# Shaping a minibinder against archaeal GTP cyclohydrolase 1

Target, an archaeal GTP cyclohydrolase 1: MDEERVKKLVRELIIEVGEDPTREGLRETPERIANMYQEIFSGYDSDSELAVQFSEDSDVVVARDIQFYSMCEHHMLPFFGKIHIAYSPNGRVFGISKLVRLVEKYSKRLQIQERLTKNIADELYSQGVKGVVVLADAEHLCMKMRGVRNDATLSSSAFRGIYENKEDKESIMTLIRKRASDSAY

Starting minibinder, 68 residues: GRRREEERELARLRRRYRGWSKAQLILARLIAMQEFFENAPRMSWAERRASGRRLQRVIIVVFELMSQ

Predicted starting complex, target first:
Amino acid sequence: MDEERVKKLVRELIIEVGEDPTREGLRETPERIANMYQEIFSGYDSDSELAVQFSEDSDVVVARDIQFYSMCEHHMLPFFGKIHIAYSPNGRVFGISKLVRLVEKYSKRLQIQERLTKNIADELYSQGVKGVVVLADAEHLCMKMRGVRNDATLSSSAFRGIYENKEDKESIMTLIRKRASDSAY
Amino acid sequence: GRRREEERELARLRRRYRGWSKAQLILARLIAMQEFFENAPRMSWAERRASGRRLQRVIIVVFELMSQ
């Protein structure tokens, strides 16, 4: 992304809407908006590769509560929430930081939530793991509705490999849903 | 409680944007979105949700006023 070109386009937008880009409140706006787009669309330039480690074949890895934000392609307004990833290794185990980078690769783009979960699942499964589950729960800030949206979230999921089987799917979903609130008080 | 606070915040934004052109409202929404993303990396989950609700209020009010 050409930051200087984006700054110029934003300045031109300010002028086109009939505002003064030199006034104090707008003077830094083109740079701030260009920096925002550089960050939130950085997934298109990602060259991340998953680092490989070896583990025992029967292990299940669960990474919970991976925070993300993304941009709805329909309105260019944010959606954000949490992604949970589970997979069954096949000689390859990936560090949590690599899973976070995988989420960022696909979330820092123009997206729809269902595609985001599929993108992550497909890439992780392509590494030869036995199965993948990706769950996303997100709030969407696009508001064309009359009602007040409070804490409503949209859920999406993708299942690959062994987790397409009903019994294995149910088992992994139970494991992912475990909470610290299981402790007695 | 929370619904009452939401109504107060929406009322403040309606007063702030009173008389603004459609173009000024579009720009205000873009600036509010920039502020959300600029601050988000330093926020806890709870703070990020609160920031998202503030941005959502701007989106709601801008949509209302542009529809008039």
């Amino acid at each position: 992304m050409d930051e200087e070109r984006v700054k110029k386009l934003v300045r031109e937008l300010i002028i086109e809407v009939g505002e003064d880009p030199t006034r104090e409140g707008l003077r830094e706006t083109p740079e701030r908006i260009a920096n925002m787009y550089q960050e939130i669309f950085s997934g298109y330039d990602s060259d991340s590769e998953l680092a490989v480690q070896f583990s025992e074949d029967s292990d299940v890895v669960v990474a919970r509560d991976i925070q993300f934000y993304s941009m709805c392609e329909h309105h260019m307004l944010p959606f954000f929430g949490k992604i949970h990833i589970a997979y069954s290794p096949n000689g390859r185990v990936f560090g949590i930081s690599k899973l976070v980078r995988l989420v960022e690769k696909y979330s820092k783009r123009l997206q729809i939530q269902e595609r985001l979960t599929k993108n992550i699942a497909d890439e992780l499964y392509s590494q030869g793991v036995k199965g993948v589950v990706v769950l996303a729960d997100a709030e969407h800030l696009c508001m064309k509705m009359r009602g007040v949206r409070n804490d409503a979230t949209l859920s999406s999921s993708a299942f690959r490999g062994i987790y397409e089987n009903k019994e294995d799917k149910e088992s992994i979903m139970t494991l992912i849903r475990k909470r610290a609130s299981d402790s007695a008080y | 409680g929370r619904r009452r606070e939401e109504e107060r915040e929406l009322a403040r934004l309606r007063r702030r944007y009173r008389g603004w052109s459609k173009a000024q409202l579009i720009l205000a929404r873009l600036i509010a979105m920039q502020e959300f993303f600029e601050n988000a990396p330093r926020m806890s989950w709870a703070e990020r949700r609160a920031s998202g609700r503030r941005l959502q209020r701007v989106i709601i009010v801008v949509f209302e006023l542009m529809s008039q």

The site on the target combines a largely hydrophobic surface (M36, I40, Y69, M71, L77, P78, F80, L141) with polar and charged residues such as Q67, E139 and D151. The binder meets it mainly through helices 2 and 3. All structures and outcomes here come from computation, not experiment.

Each candidate is made from, and compared with, the best design so far, called the incumbent. Residues belong to the binder unless marked as the target's.

## Candidate 1

Q: Would the binder bind better or worse after L27A+I59E?

A: Worse, by prediction. In the starting design, L27 on helix 2 rests against target E19 and L26, and I59 on helix 3 against target L77, L141 and M143. The candidate cannot be placed reliably on the target. Lost packing or a charge among hydrophobic side chains could be responsible.

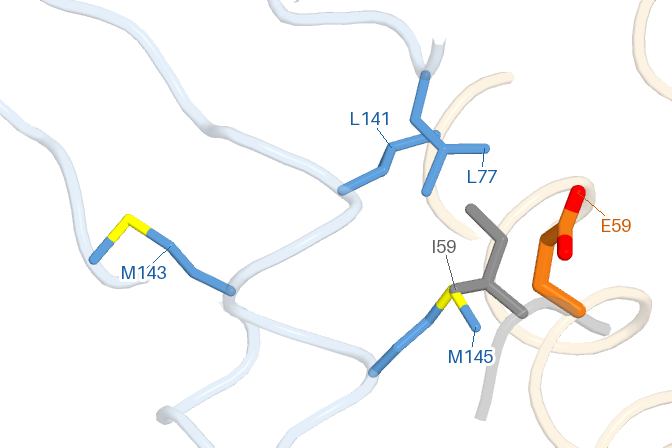
I59E beside target L77, L141 and M143, with the old side chain gray, the new one orange and target residues blue. Each close-up shows one of several predicted models, with close polar atoms joined by dashes; the description keeps to bonds found in a majority of the models.

## Candidate 2

Q: Does R48L+Q56R reduce how well the binder holds onto the target?

A: No, the predicted hold becomes far firmer, and this is the new incumbent. On helix 3, L48 trades arginine's hydrogen bond to target Q67 for packing against target Q67 and F80. R56 still touches target L141, and adds salt bridges to target E139 and D151 and a hydrogen bond to the target's N150 backbone.

Elsewhere, A40 meets target Y69 and the backbones of M43 and W45 bond to target Q67, while I31 leaves target T29. Leucine plausibly suits the aromatic surface and arginine the acidic patch, but their contributions cannot be separated.

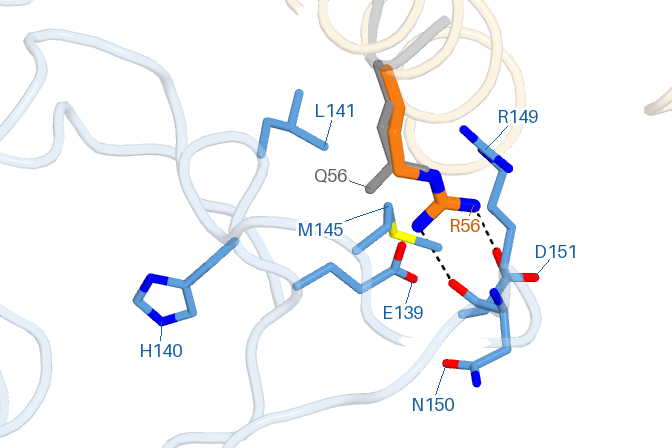
Q56R with target E139, L141, N150 and D151.

## Candidate 3

Q: Is the effect of F37M on affinity enhancing, neutral or detrimental?

A: Strongly detrimental, as computed. F37 on helix 2 nestles among target M36, I40, Y69, M71 and P78. Methionine reaches the same residues, though M33 loses touch with target M36. A flexible chain probably fills this pocket less well than a broad, rigid ring.

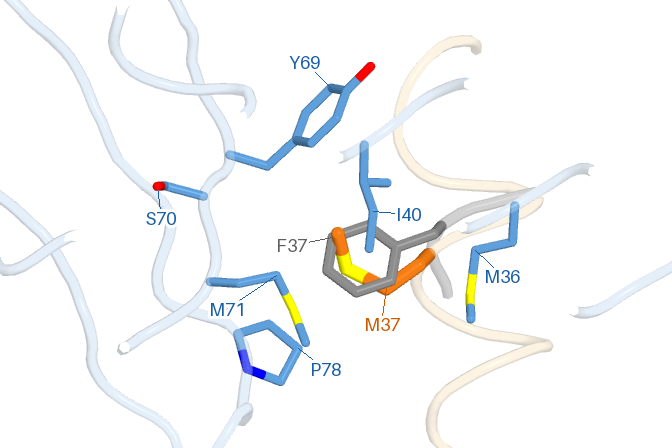
F37M among target M36, I40, Y69, M71 and P78.

## Candidate 4

Q: Would binding be better or worse after L48Y+F63H?

A: Far worse, in the model. Y48 keeps leucine's partners and adds target Y69. Further along helix 3, H63 touches target M143, where F63 has no stable partner in the incumbent. However, the backbone hydrogen bonds from M43 and W45 to target Q67 disappear. The bulkier tyrosine may displace that segment, although H63 could share the blame.

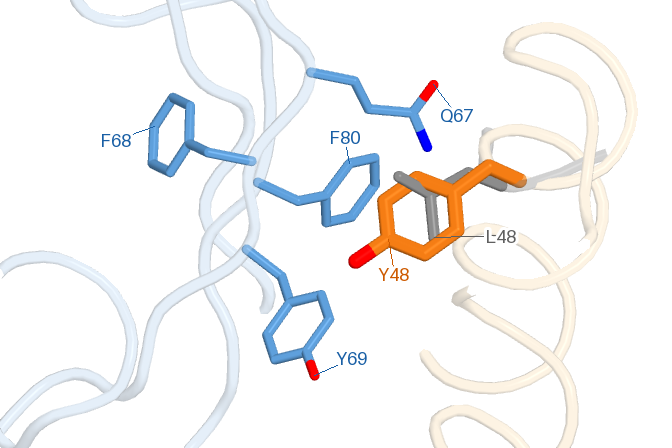
L48Y near target Q67, Y69 and F80.

## Candidate 5

Q: Does A40V+G52L loosen the binder's hold?

A: Yes, the predicted hold is greatly reduced. V40 on helix 2 meets target Y69, as alanine does. G52 on helix 3 only grazes target F80 and L141, whereas leucine presses on that F80. I31 regains target T29, but F36 loses target P78, and M43 and W45 lose their backbone bonds to target Q67. The added bulk may prop the surfaces apart.

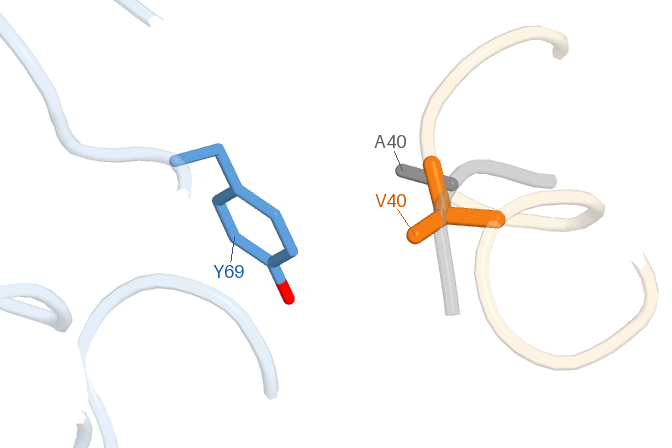
A40V next to target Y69.

## Candidate 6

Q: How would you classify Q34E+F37N: enhancing, neutral or detrimental?

A: Strongly detrimental to predicted affinity. In the incumbent, Q34 on helix 2 lies against target R32, I33 and M36, and F37 fills its hydrophobic pocket. No dependable bound arrangement emerges for the candidate. Small, polar asparagine seems a poor replacement for the ring, though the new charge at 34 may also matter.

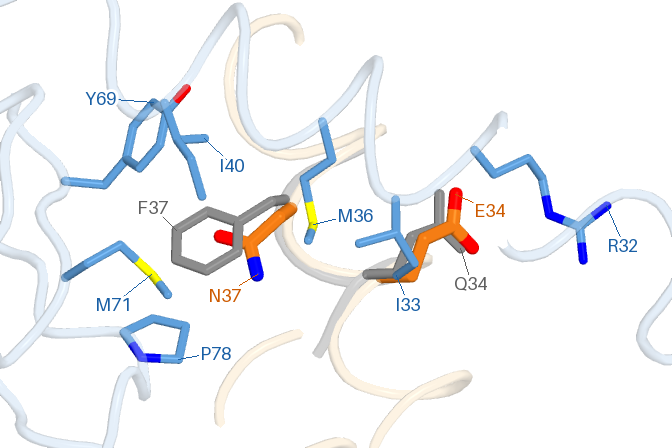
Q34E+F37N with target R32, I33, M36, Y69 and M71.

## Candidate 7

Q: Would the binder fare better or worse with M33L+A40R?

A: Far worse, the prediction says. Both positions lie on helix 2, where M33 contacts target M36, M71, L77 and P78, and A40 sits against target Y69. The new complex is too uncertain to show contacts. Branched leucine might fit poorly, or arginine might be too large for alanine's space.

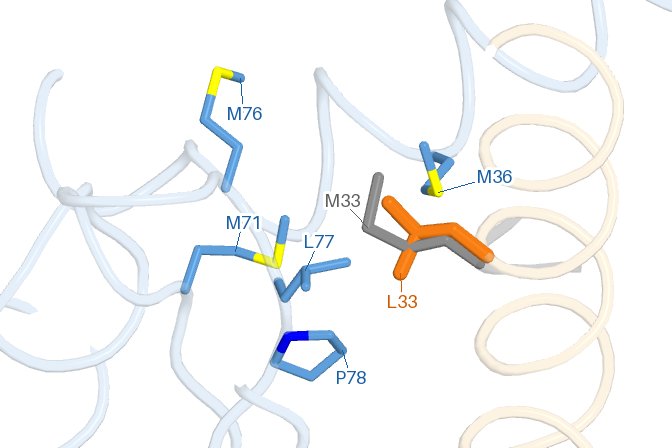
M33L among target M36, M71, L77 and P78.

## Candidate 8

Q: Does P41I weaken the hold on the target?

A: Yes, the computed hold is much weaker. P41, late in helix 2, touches target Y69. Isoleucine keeps that contact and adds target E39, while M33 loses target M36. These small shifts hardly explain the drop; proline may set a useful backbone shape ahead of the loop.

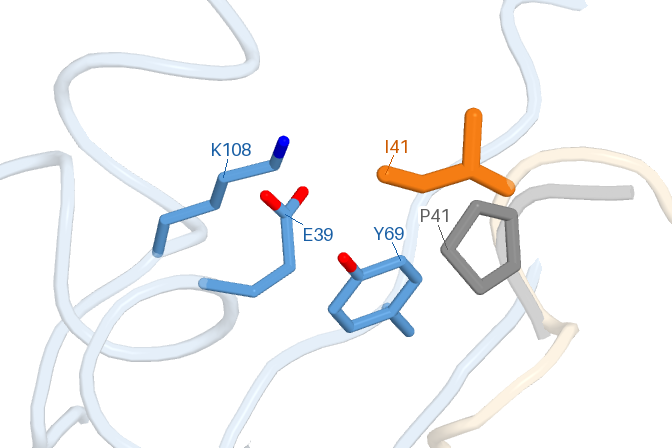
P41I with target E39, Y69 and K108.

## Candidate 9

Q: Is R18A+Q34A enhancing, neutral or detrimental for affinity?

A: Neutral, as modelled, so the incumbent stays. Loop position 18 has no lasting target contact with either side chain. A34 keeps target M36 but gives up target R32 and I33. Meanwhile E38 forms a salt bridge with target R32, I31 meets target T29, and R56 approaches the like-charged target K144. Gains and losses may roughly cancel.

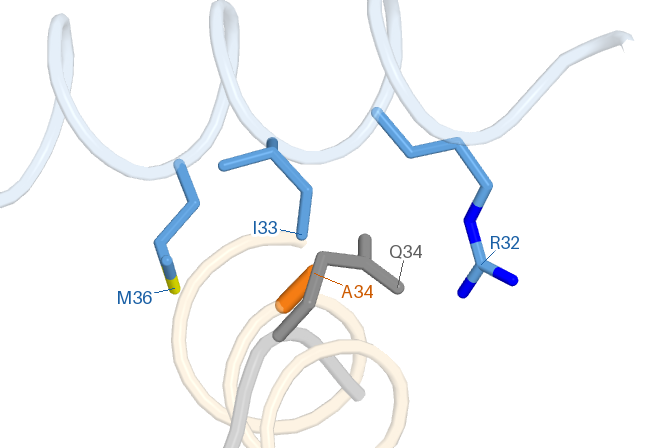
Q34A beside target R32, I33 and M36.

## Candidate 10

Q: Would the binder bind better or worse after L55G?

A: Worse, according to the computation. L55 on helix 3 leans on target P78 and L141. Glycine scarcely reaches target L141, and R56 stops packing there too. New contacts from R29 to target H75 and L77, and from P41 to target E39, do not compensate. Glycine probably leaves a cavity and may destabilize the helix.

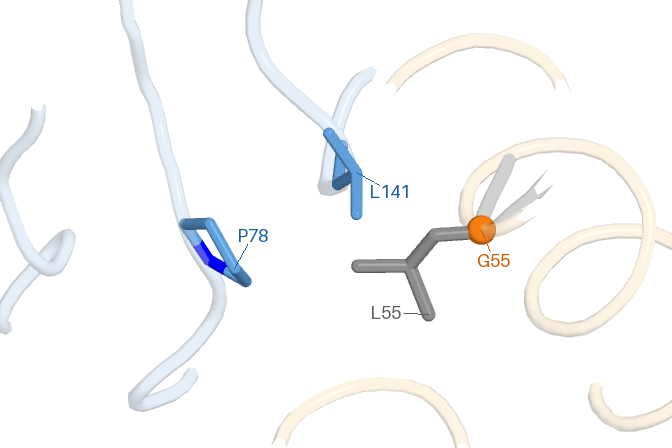
L55G with target P78 and L141.

## Candidate 11

Q: Does R49F reduce the binder's grip?

A: Yes, the predicted grip falls sharply. R49 on helix 3 forms salt bridges with target E139 and D151, whereas phenylalanine merely brushes target F80 and E139. R56 also ends up against the positive target K144. The likely cost is giving up charge pairing for almost no packing.

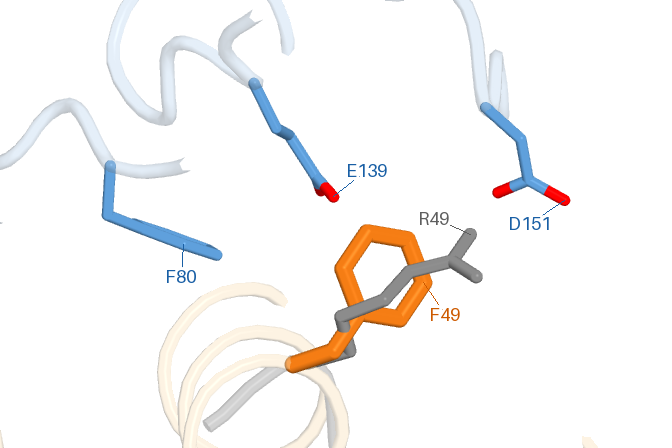
R49F near target F80, E139 and D151.

## Candidate 12

Q: How does M43Q affect affinity: is it enhancing, neutral or detrimental?

A: Enhancing, by prediction, and it joins the incumbent. Position 43, in the loop between helices 2 and 3, bonds through its backbone to target Q67 both before and after. The contacts therefore do not explain the gain. A polar side chain may simply suit this loop better.

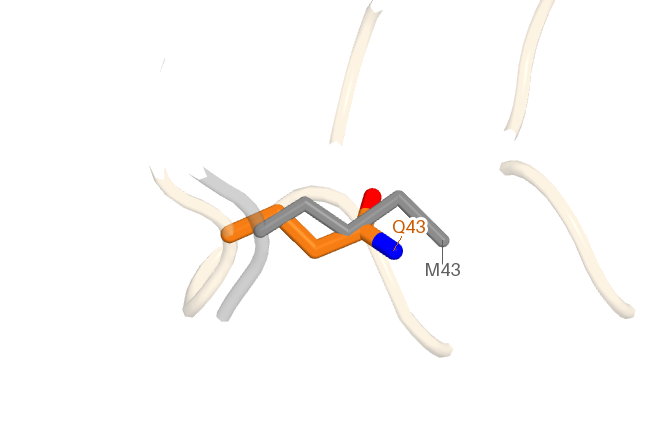
M43Q, with no target residue near enough to be drawn.

## Candidate 13

Q: Would binding be better or worse after F37Y+F63Q?

A: Better, as computed, and both substitutions carry forward. Y37 retains the ring's pocket contacts and adds a hydrogen bond to the backbone of target S70. F63, which in the incumbent rests on target M145, becomes a glutamine that only skims target K144. The R56 salt bridge to target E139, which comes and goes between models, returns. Either substitution could supply the gain.

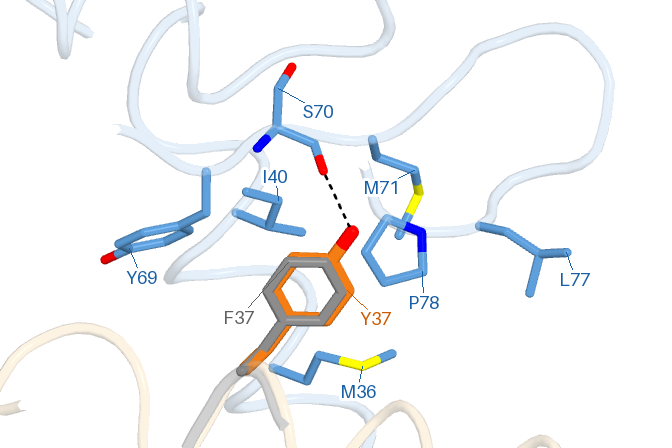
F37Y among target M36, I40, Y69, S70, M71 and P78.

## Candidate 14

Q: Does Q34A+Y37F lessen the hold on the target?

A: No, the predicted hold is about the same, and the incumbent stays. F37 keeps the pocket packing without the bond to target S70. A34 again releases target R32 and I33, while E38 pairs with target R32 and P41 touches target E39. This suggests that the ring at 37 matters more than its hydroxyl, although the new contacts could mask a loss.

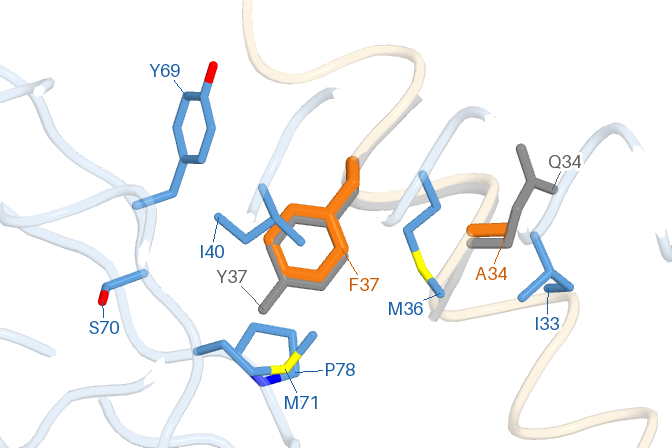
Q34A+Y37F with target I33, M36, Y69, S70 and M71.

## Candidate 15

Q: On the present incumbent, is R49F enhancing, neutral or detrimental?

A: Strongly detrimental to modelled affinity. The salt bridge to target E139 again gives way to glancing contact with target F80 and E139, and R3 comes near the like-charged target R149. Seeing the loss in two backgrounds strengthens the inference that this position needs its positive charge.

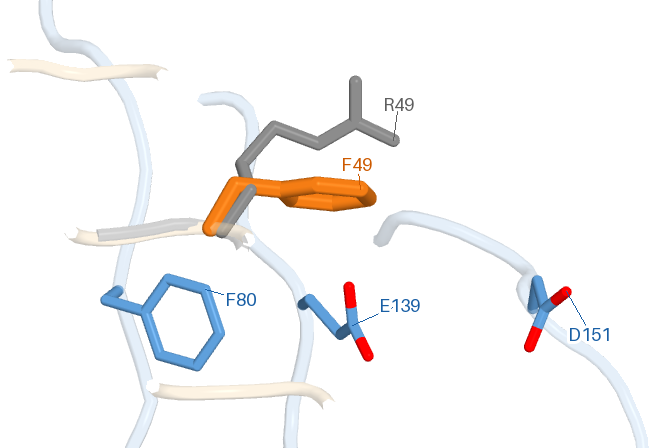
R49F beside target F80, E139 and D151.

## Candidate 16

Q: Would the binder bind better or worse with M33L alone?

A: Neither: binding is expected to be similar, and M33 stays. Leucine keeps target M36 and P78 but not target M71 and L77. I31 also loses target T29, and R56 its salt bridge to target E139. Since leucine is tolerated, A40R becomes the likelier cause of the drop in candidate 7, though the backgrounds differ.

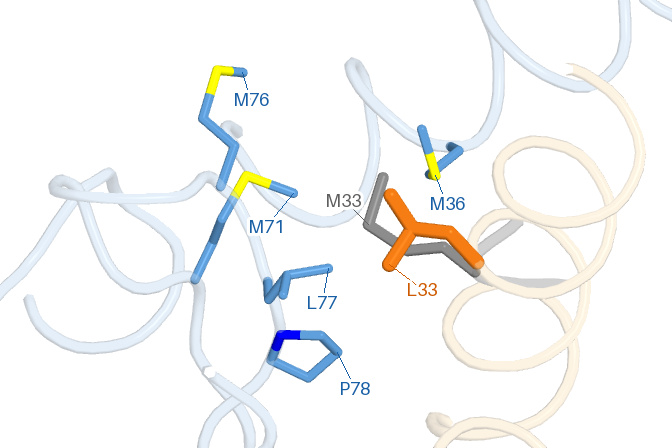
M33L with target M36, M71, L77 and P78.

## The final design and what the target wants

The best design is candidate 13, which carries F37Y+M43Q+R48L+Q56R+F63Q. Its complex is modelled with confidence, and it is predicted to bind far better than the starting design.

Final sequence: GRRREEERELARLRRRYRGWSKAQLILARLIAMQEFYENAPRQSWAELRASGRRLRRVIIVVQELMSQ

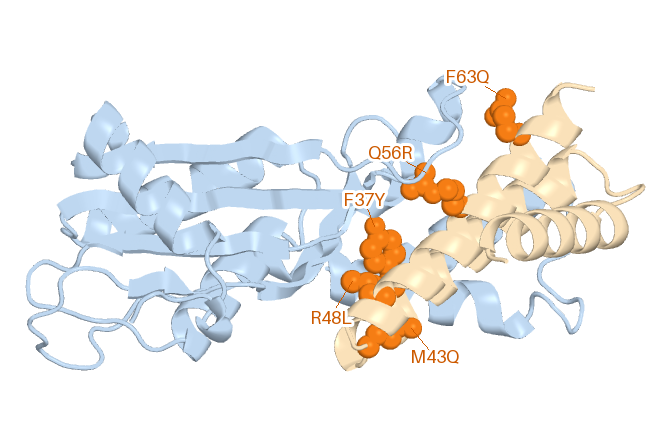
The final complex, with the target pale blue, the binder pale orange and the side chains that differ from the start as orange spheres.

The predictions favor an aromatic ring, tyrosine or phenylalanine, at 37, in the pocket formed by target M36, I40, Y69, M71 and P78. Around it they favor hydrophobic packing: L55 on target P78 and L141 and, judging from paired substitutions, L48 on target F80 and I59 on target L77. F36 and W45 also cover target F80 but remain untested.

At the target's acidic patch, E139 and D151, the predictions favor arginine at 49 and probably at 56. Near the loop they prefer proline at 41, glutamine at 43 and intact backbone bonds to target Q67. Positions 33 and 34 are more forgiving, accepting leucine and alanine respectively.

The computed results argue against removing the ring at 37, the charge at 49 or the side chain at 55. More tentatively, they argue against a charge at 59, tyrosine at 48 and extra bulk at 40 or 52, since a larger side chain can add a contact of its own while the fit around it suffers.